# Reading an Interface, Swap by Swap: A Minibinder on a carph-isopro Domain

Picture the surface first. At one end of the patch the binder covers, three target arginines, R35, R37 and R40, give it a strong positive charge. Beside them lies a greasy stretch built from the target's W43, P44, M47, L48 and L55. Around the rim come target loop residues: V53 and R54 on one side, W64, V67, S68 and K70 on the other. One acidic residue, E62, sits close to the arginines.

The target is a carph-isopro domain-containing protein from Brevundimonas, and the sequence shown may be only one domain of it. The structures and the effects on binding described here all come from computation, not from measurement, and any of them could be mistaken.

Target sequence: MTQEVSRFIDECGGNAAVAQATGYSAGAVALWRHRNRLPRSAWPEIMLAYPKVRLSDLMAIEKWSSVSGKAA

The binder is a minibinder of 82 residues. Its long loop carries E43, D44 and D47 over the target's arginines, while its strands lay W52, L54, H67, L69, L71, R75 and I77 across the greasy stretch. Near the binder's end, N79 and P80 reach the target's 53–55 segment.

Starting binder sequence: SRAEIARAVSEAVRRVRATGRPVTVNVAGFTIRIEDPEKPPAEDPDDPEPKWWLVGKAVDKDGRTYHVLQLESGRVILNPIN

In each round, a few swaps were made together on the best design so far, which I will call the parent.

## Round 1: L54→E and L71→H

Both swaps fell on the binder's strands. L54, on strand 3, rested against the target's L55 and V67; L71, on strand 4, covered the target's P44. The swaps put an acid at the first position and a histidine at the second.

The pair scored far below the parent in silico, so the starting design stayed in place. The model gave no trustworthy placement for the new side chains. A likely reason is that a charged glutamate gains little beside two greasy residues like L55 and V67.

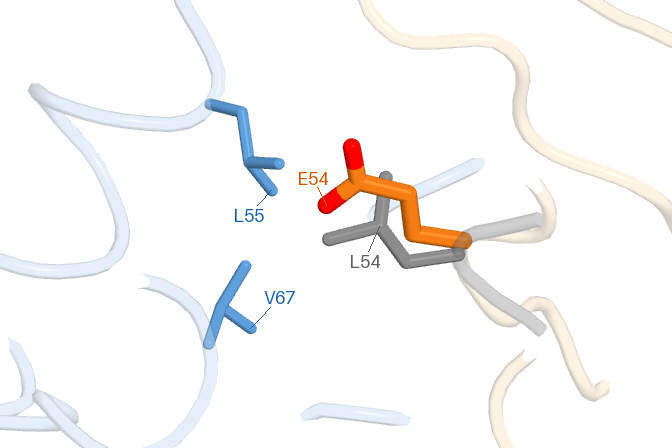
L54→E near the target's L55 and V67, laid onto the earlier design's pose, with the old side chain in gray, the new one in orange and the target in blue. The close-ups each come from a single predicted structure, whose polar contacts are dashed; only those that persist from model to model count as bonds in the text.

## Round 2: D47→Y and L69→M

D47, in the binder's loop, formed salt bridges with the target's R35 and R37 and touched P39. L69, on strand 4, sat against the target's M47. The swaps were tyrosine for the aspartate and methionine for the leucine.

This combination was predicted to be very harmful, and the parent was kept. The pose shifted. Y47 still lay against R35, R37 and P39, and M69 still met M47. The binder's D46 picked up a salt bridge with R35, but E43 lost its own with R40, and P80 came away from R54. Tyrosine has no negative charge to offer two arginines, which probably counted against it.

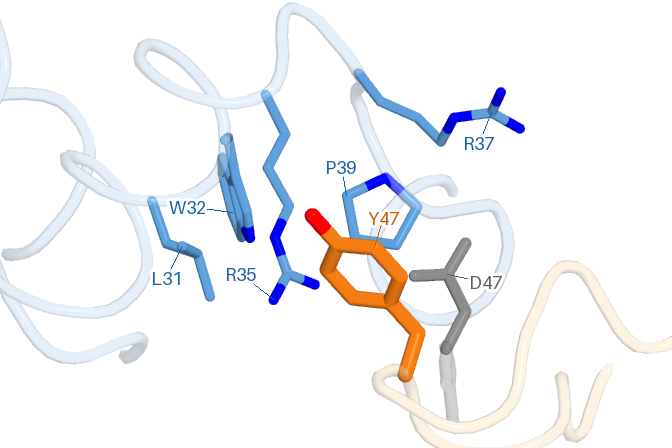
D47→Y, with the target's L31, W32, R35, R37 and P39.

## Round 3: D44→Y, P50→H and I77→L

D44, another loop acid, made salt bridges with the target's R35 and R37. P50 sat against R40, and I77, on strand 5, nestled against P44 and L48. They became tyrosine, histidine and leucine.

The trio underperformed the parent by a wide margin in silico, and none of it was carried forward. No reliable pose came back, so the new contacts cannot be read. The plainest suspect is D44→Y, which removed a negative charge facing the arginines, though the other two swaps may share the blame.

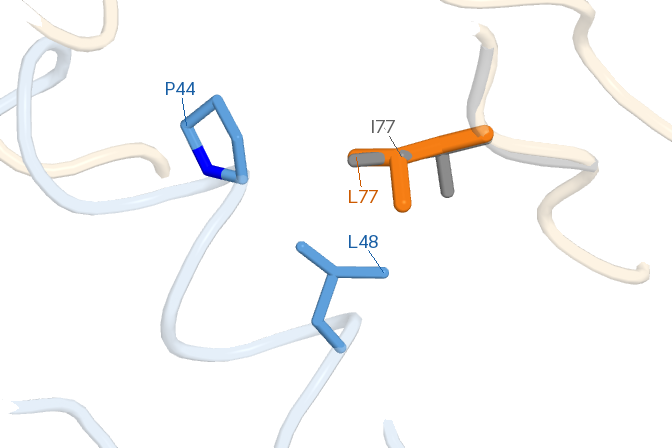
I77→L beside the target's P44 and L48, laid onto the earlier design's pose.

## Round 4: E49→L, L54→F and L71→M

Here E49, a loop residue, only grazed the target's S41. L54 was still against L55 and V67, and L71 still against P44. Leucine, phenylalanine and methionine went in, so both strand positions stayed hydrophobic.

Binding was predicted to be severely impaired, and the parent stood. Again the model could not settle on a placement. The contacts do not explain the size of the drop; they show only that keeping 54 and 71 greasy did not rescue this combination.

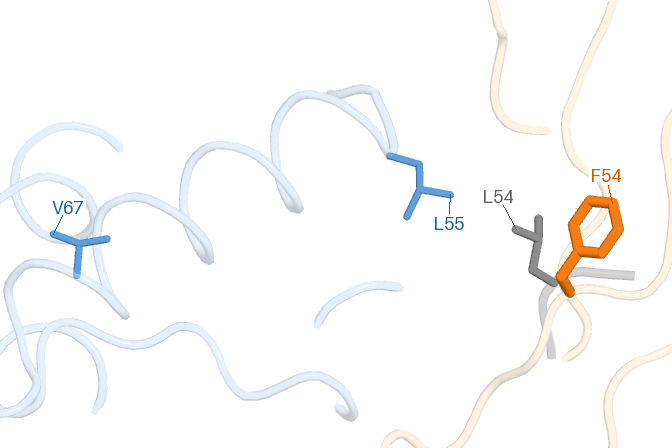
L54→F, with the target's L55 and V67.

## Round 5: L54→H and P80→Y

Position 54 came up once more, this time with histidine replacing the leucine that touched the target's L55 and V67. At the end of strand 5, P80 made a backbone hydrogen bond to the target's R54 and leaned on the same residue; it became tyrosine.

This version outperformed the parent in silico, so H54 and Y80 were both carried forward. Oddly, the contact list got thinner. H54 made only light contact with L55 and K70, Y80 kept its place against R54 without the backbone hydrogen bond, and E43 lost its salt bridge with R40. The contacts don't account for the gain, and nothing here separates the two swaps.

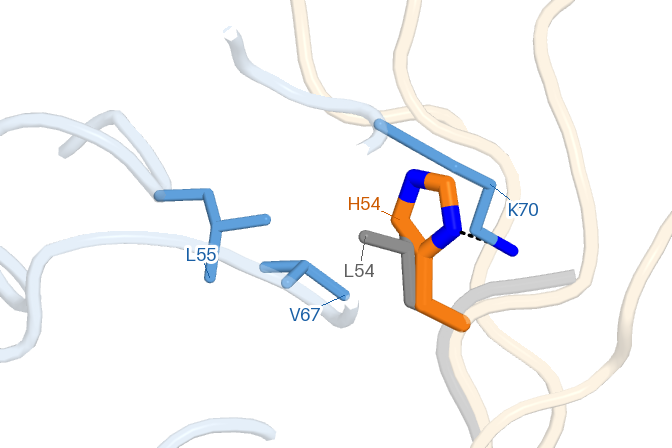
L54→H, with the target's L55, V67 and K70.

## Round 6: A42→P and E43→N

The next pair were neighbors in the binder's loop. A42 brushed the target's R40. E43 lay across R37 and R40, with the target's like-charged E62 close by. Proline and asparagine took their places.

The double swap scored far below the parent, which remained the design with H54 and Y80. No dependable pose was returned. One possible reason is that proline restricts the backbone, and this loop may not have tolerated it; the loss of E43's charge could also have mattered.

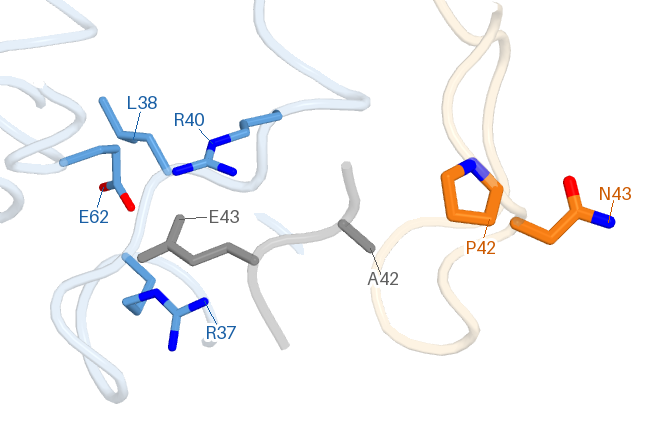
E43→N and A42→P, with the target's R37, L38, R40 and E62, laid onto the earlier design's pose.

## Round 7: E38→D, E43→L and N79→L

E38, in the loop, made slight contact with the target's W64, V67, S68 and K70. E43 was as before, over R37 and R40. N79, on strand 5, did more: it touched M47 and R54, and its side chain hydrogen-bonded to the backbone of V53 and L55. The swaps were aspartate, leucine and leucine.

Together they were predicted to be very harmful, and the parent was unchanged. The new side chains had no confident position. Leucine cannot make the hydrogen bonds that N79 made, which is a likely part of the cost.

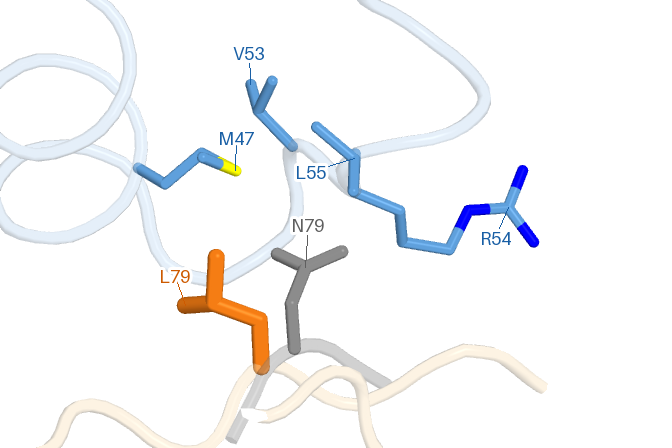
N79→L, with the target's M47, V53, R54 and L55.

## Round 8: E49→D and H67→K

E49 still only skimmed the target's S41, and aspartate kept its negative charge on a shorter side chain. H67, on strand 4, sat on the target's L55 and became lysine.

In silico, this version fell far short of the parent, so neither swap was kept. The pose was too uncertain to read. Lysine would put a full positive charge against a greasy leucine, a poor match that may have contributed.

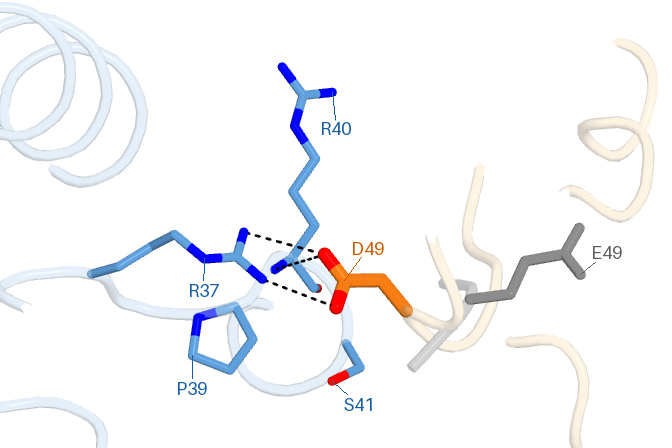
E49→D, with the target's R37, P39, R40 and S41.

## Round 9: D36→M, E43→A and Y80→P

D36, in the loop, made a backbone hydrogen bond to the target's K70 and rested against it. E43 covered R37 and R40, and Y80 lay on R54. Methionine and alanine replaced the two acids, and position 80 went back to proline.

The set was predicted to be harmless, scoring about level with the parent, which was retained. M36 had no lasting contact with the target, A43 only lightly touched R37 and R40, and P80 still met R54. Removing E43 gave up an attraction to the arginines but also a repulsion from the target's E62, so the two effects may have roughly cancelled.

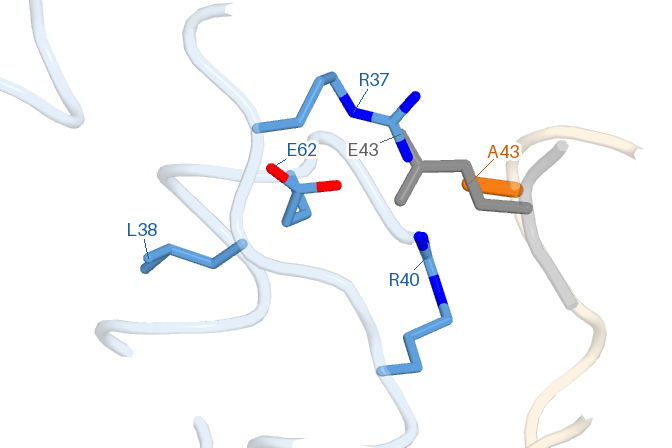
E43→A, with the target's R37, L38, R40 and E62.

## Round 10: D36→E, E38→F and P48→L

This round returned to D36, with its backbone hydrogen bond to K70, and to E38, with its faint contacts to W64, V67, S68 and K70. P48, also in the loop, hardly met the target's S41. They became glutamate, phenylalanine and leucine.

The triple swap was predicted to improve binding, and E36, F38 and L48 all joined the parent. E36 kept the backbone hydrogen bond to K70. F38 now lay firmly against W64, V67 and S68, while L48 touched S41 no more than proline had. An aromatic ring suits a surface with a tryptophan and a valine, so F38 is the likeliest source of the gain, though the swaps were not tested apart.

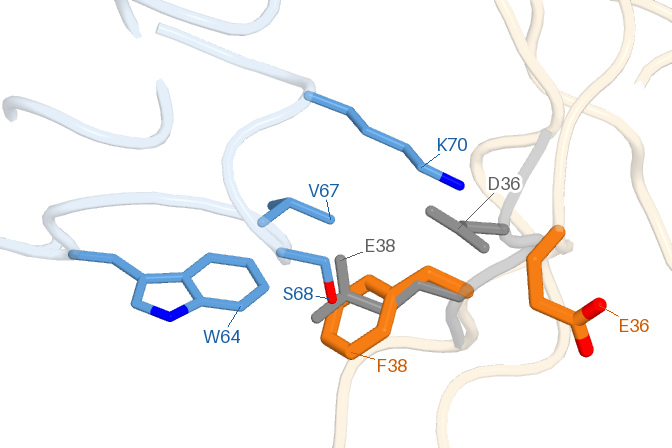
E38→F and D36→E, with the target's W64, V67, S68 and K70.

## Round 11: F38→K, D44→Y and H54→L

F38 held the target's W64, V67 and S68. D44 had a salt bridge with R37, and H54 now rested on V67. The swaps brought in lysine, tyrosine and the original leucine.

Binding was predicted to be strongly impaired, and the parent kept its place. The binder settled in a different pose, in which K38 and L54 found no stable partner and Y44 landed on the target's L55. Trading an aromatic ring for a charged lysine, and an acid near arginine for a neutral tyrosine, plausibly weakened the hold on the original site.

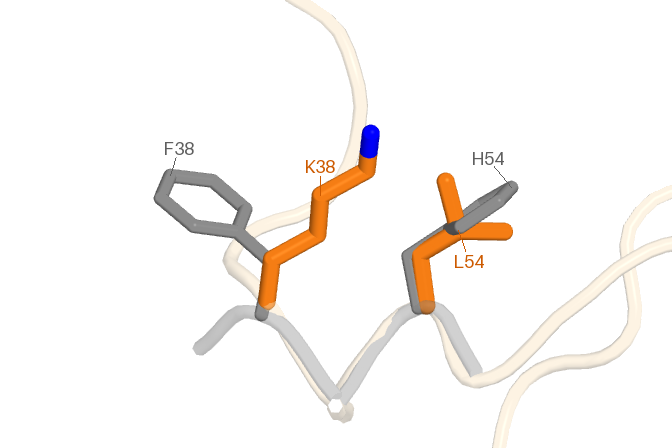
F38→K and H54→L, with the old binder laid onto the new pose; no target residue is close enough to be drawn.

## Round 12: E35→N and H54→R

E35, in the loop, barely reached the target's K70, and H54 sat against V67. Asparagine and arginine were swapped in.

The pair scored below the parent, a clear loss though not among the steepest, and the parent held. N35 had no steady contact, R54 just touched L55, and E36 lost its backbone hydrogen bond to K70. One swap removed a negative charge near K70 and the other added a positive one, so less favorable charge there is a reasonable guess.

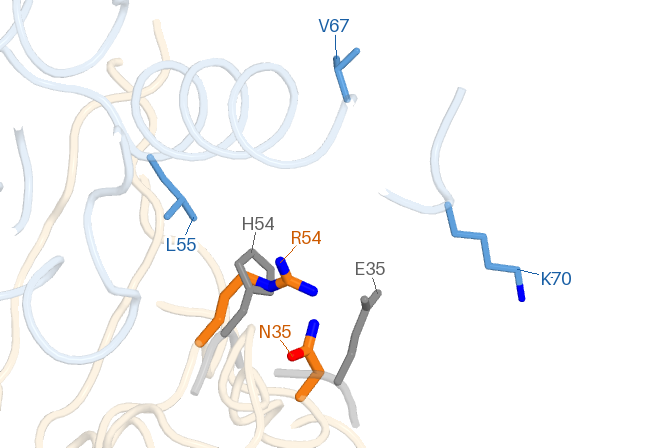
H54→R and E35→N, with the target's L55, V67 and K70.

## Round 13: F38→L, L48→R and H54→N

F38 was again the residue on W64, V67 and S68; L48 only glanced off S41; H54 touched V67. Their replacements were leucine, arginine and asparagine.

The trio underperformed badly in silico, leaving the parent as it was. L38 and R48 had no steady contact, and N54 only brushed L55. Nearby, E36 and P41 lost their backbone hydrogen bonds to K70 and R40, and P40 came off W64. Leucine is greasy but not aromatic, which may be why it didn't stand in for F38.

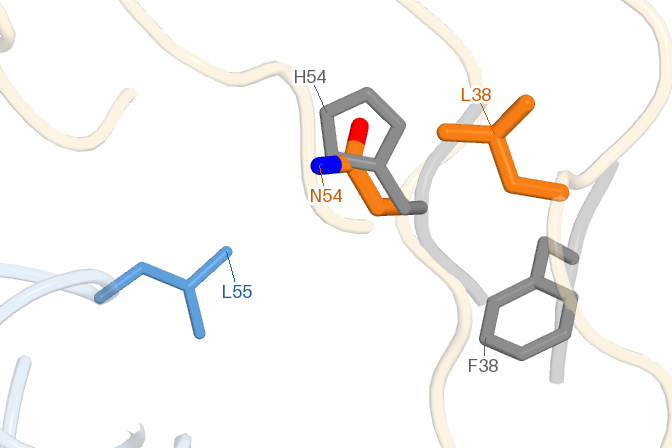
F38→L and H54→N near the target's L55, with the old binder laid onto the new pose.

## Round 14: E35→Y, I77→F and N79→F

E35 had its slight contact with K70, I77 filled in against P44 and L48, and N79 made its side-chain hydrogen bonds to the backbone of V53 and L55. All three became aromatic.

The result was predicted to be very harmful, and nothing was carried forward. No firm pose emerged. As with leucine earlier, phenylalanine at 79 cannot form those hydrogen bonds, a probable part of the loss.

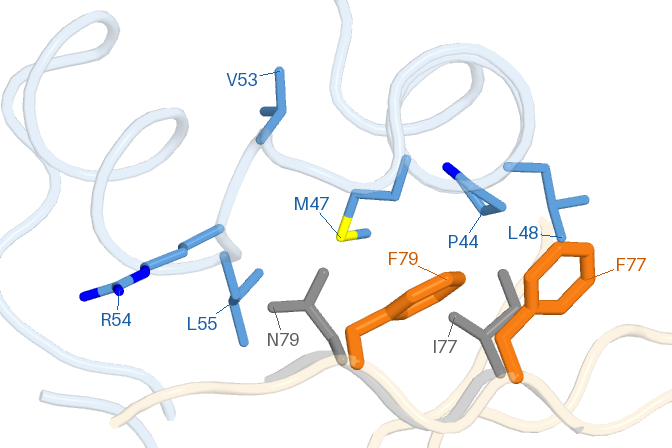
N79→F and I77→F, with the target's P44, M47, L48, V53, R54 and L55, laid onto the earlier design's pose.

## Round 15: E35→R and P50→E

E35 was near K70, and P50 sat against the target's R40 and S41. Arginine reversed the charge at the first position, and glutamate put an acid beside R40 at the second.

On paper the second swap looks attractive, yet the pair scored far below the parent, which stayed put. The model offered no dependable placement. Arginine at 35 would face the like-charged K70, which may have hurt; why an acid near R40 did not compensate, the contacts don't say.

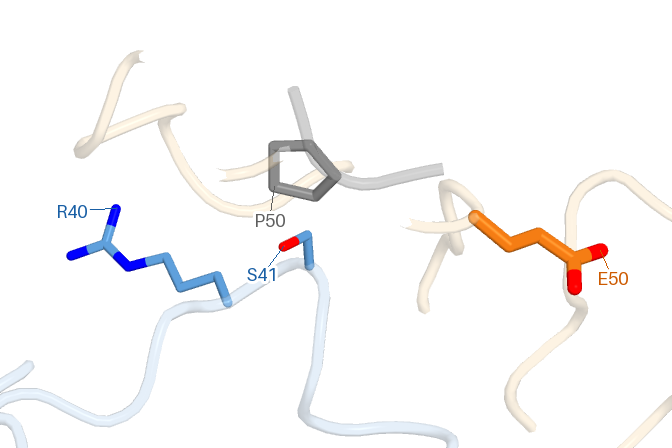
P50→E, with the target's R40 and S41, laid onto the earlier design's pose.

## Round 16: A42→Y and D47→N

A42 grazed R40, and D47 held its salt bridges with R35 and R37. Tyrosine made the first side chain much larger; asparagine kept the second close in size but removed its charge.

Binding was predicted to be greatly impaired, and the parent survived intact. The pose could not be trusted. Losing the charge that faced two arginines is a sensible explanation, though the bulk at 42 may have contributed.

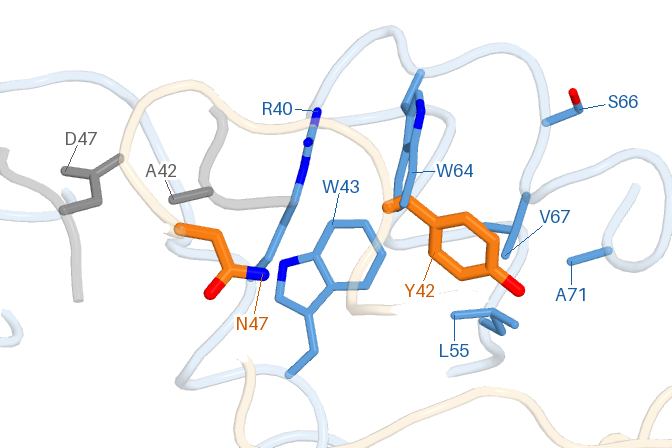
A42→Y and D47→N, with the target's R40, W43, L55, W64, S66, V67 and A71, laid onto the earlier design's pose.

## Round 17: P50→E, N79→W and Y80→Q

P50 rested on R40 and S41, N79 was bonded to the backbone of V53 and L55, and Y80 lay on R54. Glutamate, tryptophan and glutamine replaced them.

This set fell a long way below the parent in silico, so the parent did not change. Its placement was unresolved. Tryptophan is far bulkier than asparagine and lacks its amide group, so N79's role was probably lost.

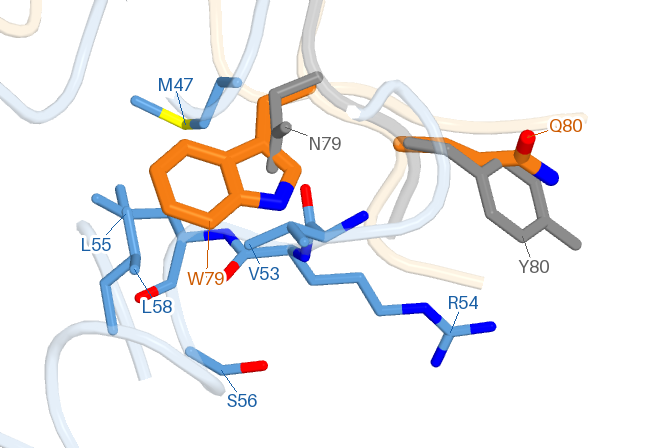
N79→W and Y80→Q, with the target's M47, V53, R54, L55, S56 and L58, laid onto the earlier design's pose.

## Round 18: F38→M, H54→Y and N79→L

F38 was on W64, V67 and S68, H54 on V67, and N79 on its two backbone partners. Methionine, tyrosine and leucine went in.

The combination was predicted to be very harmful, and the parent stood. No clear pose was found. Leucine again left 79 without its hydrogen bonds, and methionine took the aromatic ring from 38; either could have contributed.

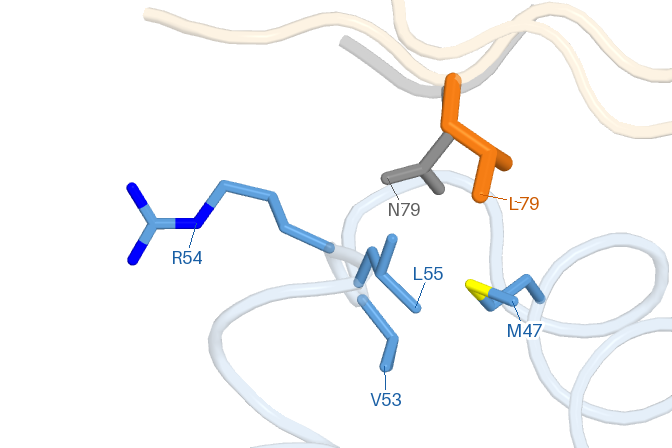
N79→L, with the target's M47, V53, R54 and L55.

## The Design That Remained

The best design was therefore the parent from round 10. It differs from the start by D36→E, E38→F, P48→L, L54→H and P80→Y, and it scored far above the start in silico.

Final binder sequence: SRAEIARAVSEAVRRVRATGRPVTVNVAGFTIRIEEPFKPPAEDPDDLEPKWWHVGKAVDKDGRTYHVLQLESGRVILNYIN

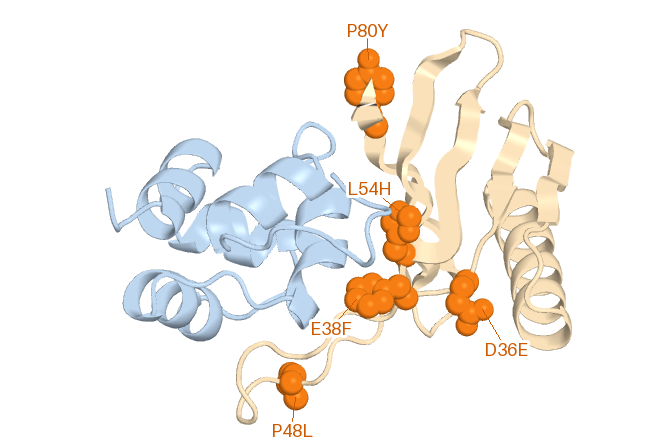
The whole final complex, with the target in pale blue, the binder in pale orange and the side chains that differ from the start as orange spheres.

## What This Target Wants from a Binder

Every round combined swaps, so these lessons are what the predictions favor, not proof for any single residue.

Over the target's R35, R37 and R40, they favor acids at binder positions 44 and 47. Every set that neutralized either one lost heavily. Position 43 is less clear: asparagine and leucine appeared in poor sets, but alanine appeared in a harmless one. Nor is an acid welcome just anywhere near R40, since both sets with P50→E did badly.

At position 38, beside the target's W64 and V67, they favor phenylalanine. Aspartate, lysine, leucine and methionine all appeared in losing sets. Nearby, position 35 seems best left as glutamate, near K70.

At position 79, they favor asparagine, whose side chain bonds to the backbone of V53 and L55. Leucine, phenylalanine and tryptophan all came with large losses.

Across W43, P44, M47, L48 and L55, the binder's W52, H67, L69, L71, R75 and I77 supply the cover. W52 and R75 were never varied. Even conservative swaps at 69, 71 and 77 sat in losing sets, so those are best changed cautiously, and a lysine at 67 is best avoided.

Position 54 did best as histidine, for reasons the contacts leave open. Position 80 accepted tyrosine or proline against R54, while glutamine came only in a losing set. At 42, both proline and tyrosine came with heavy losses, so the small alanine is the safer choice.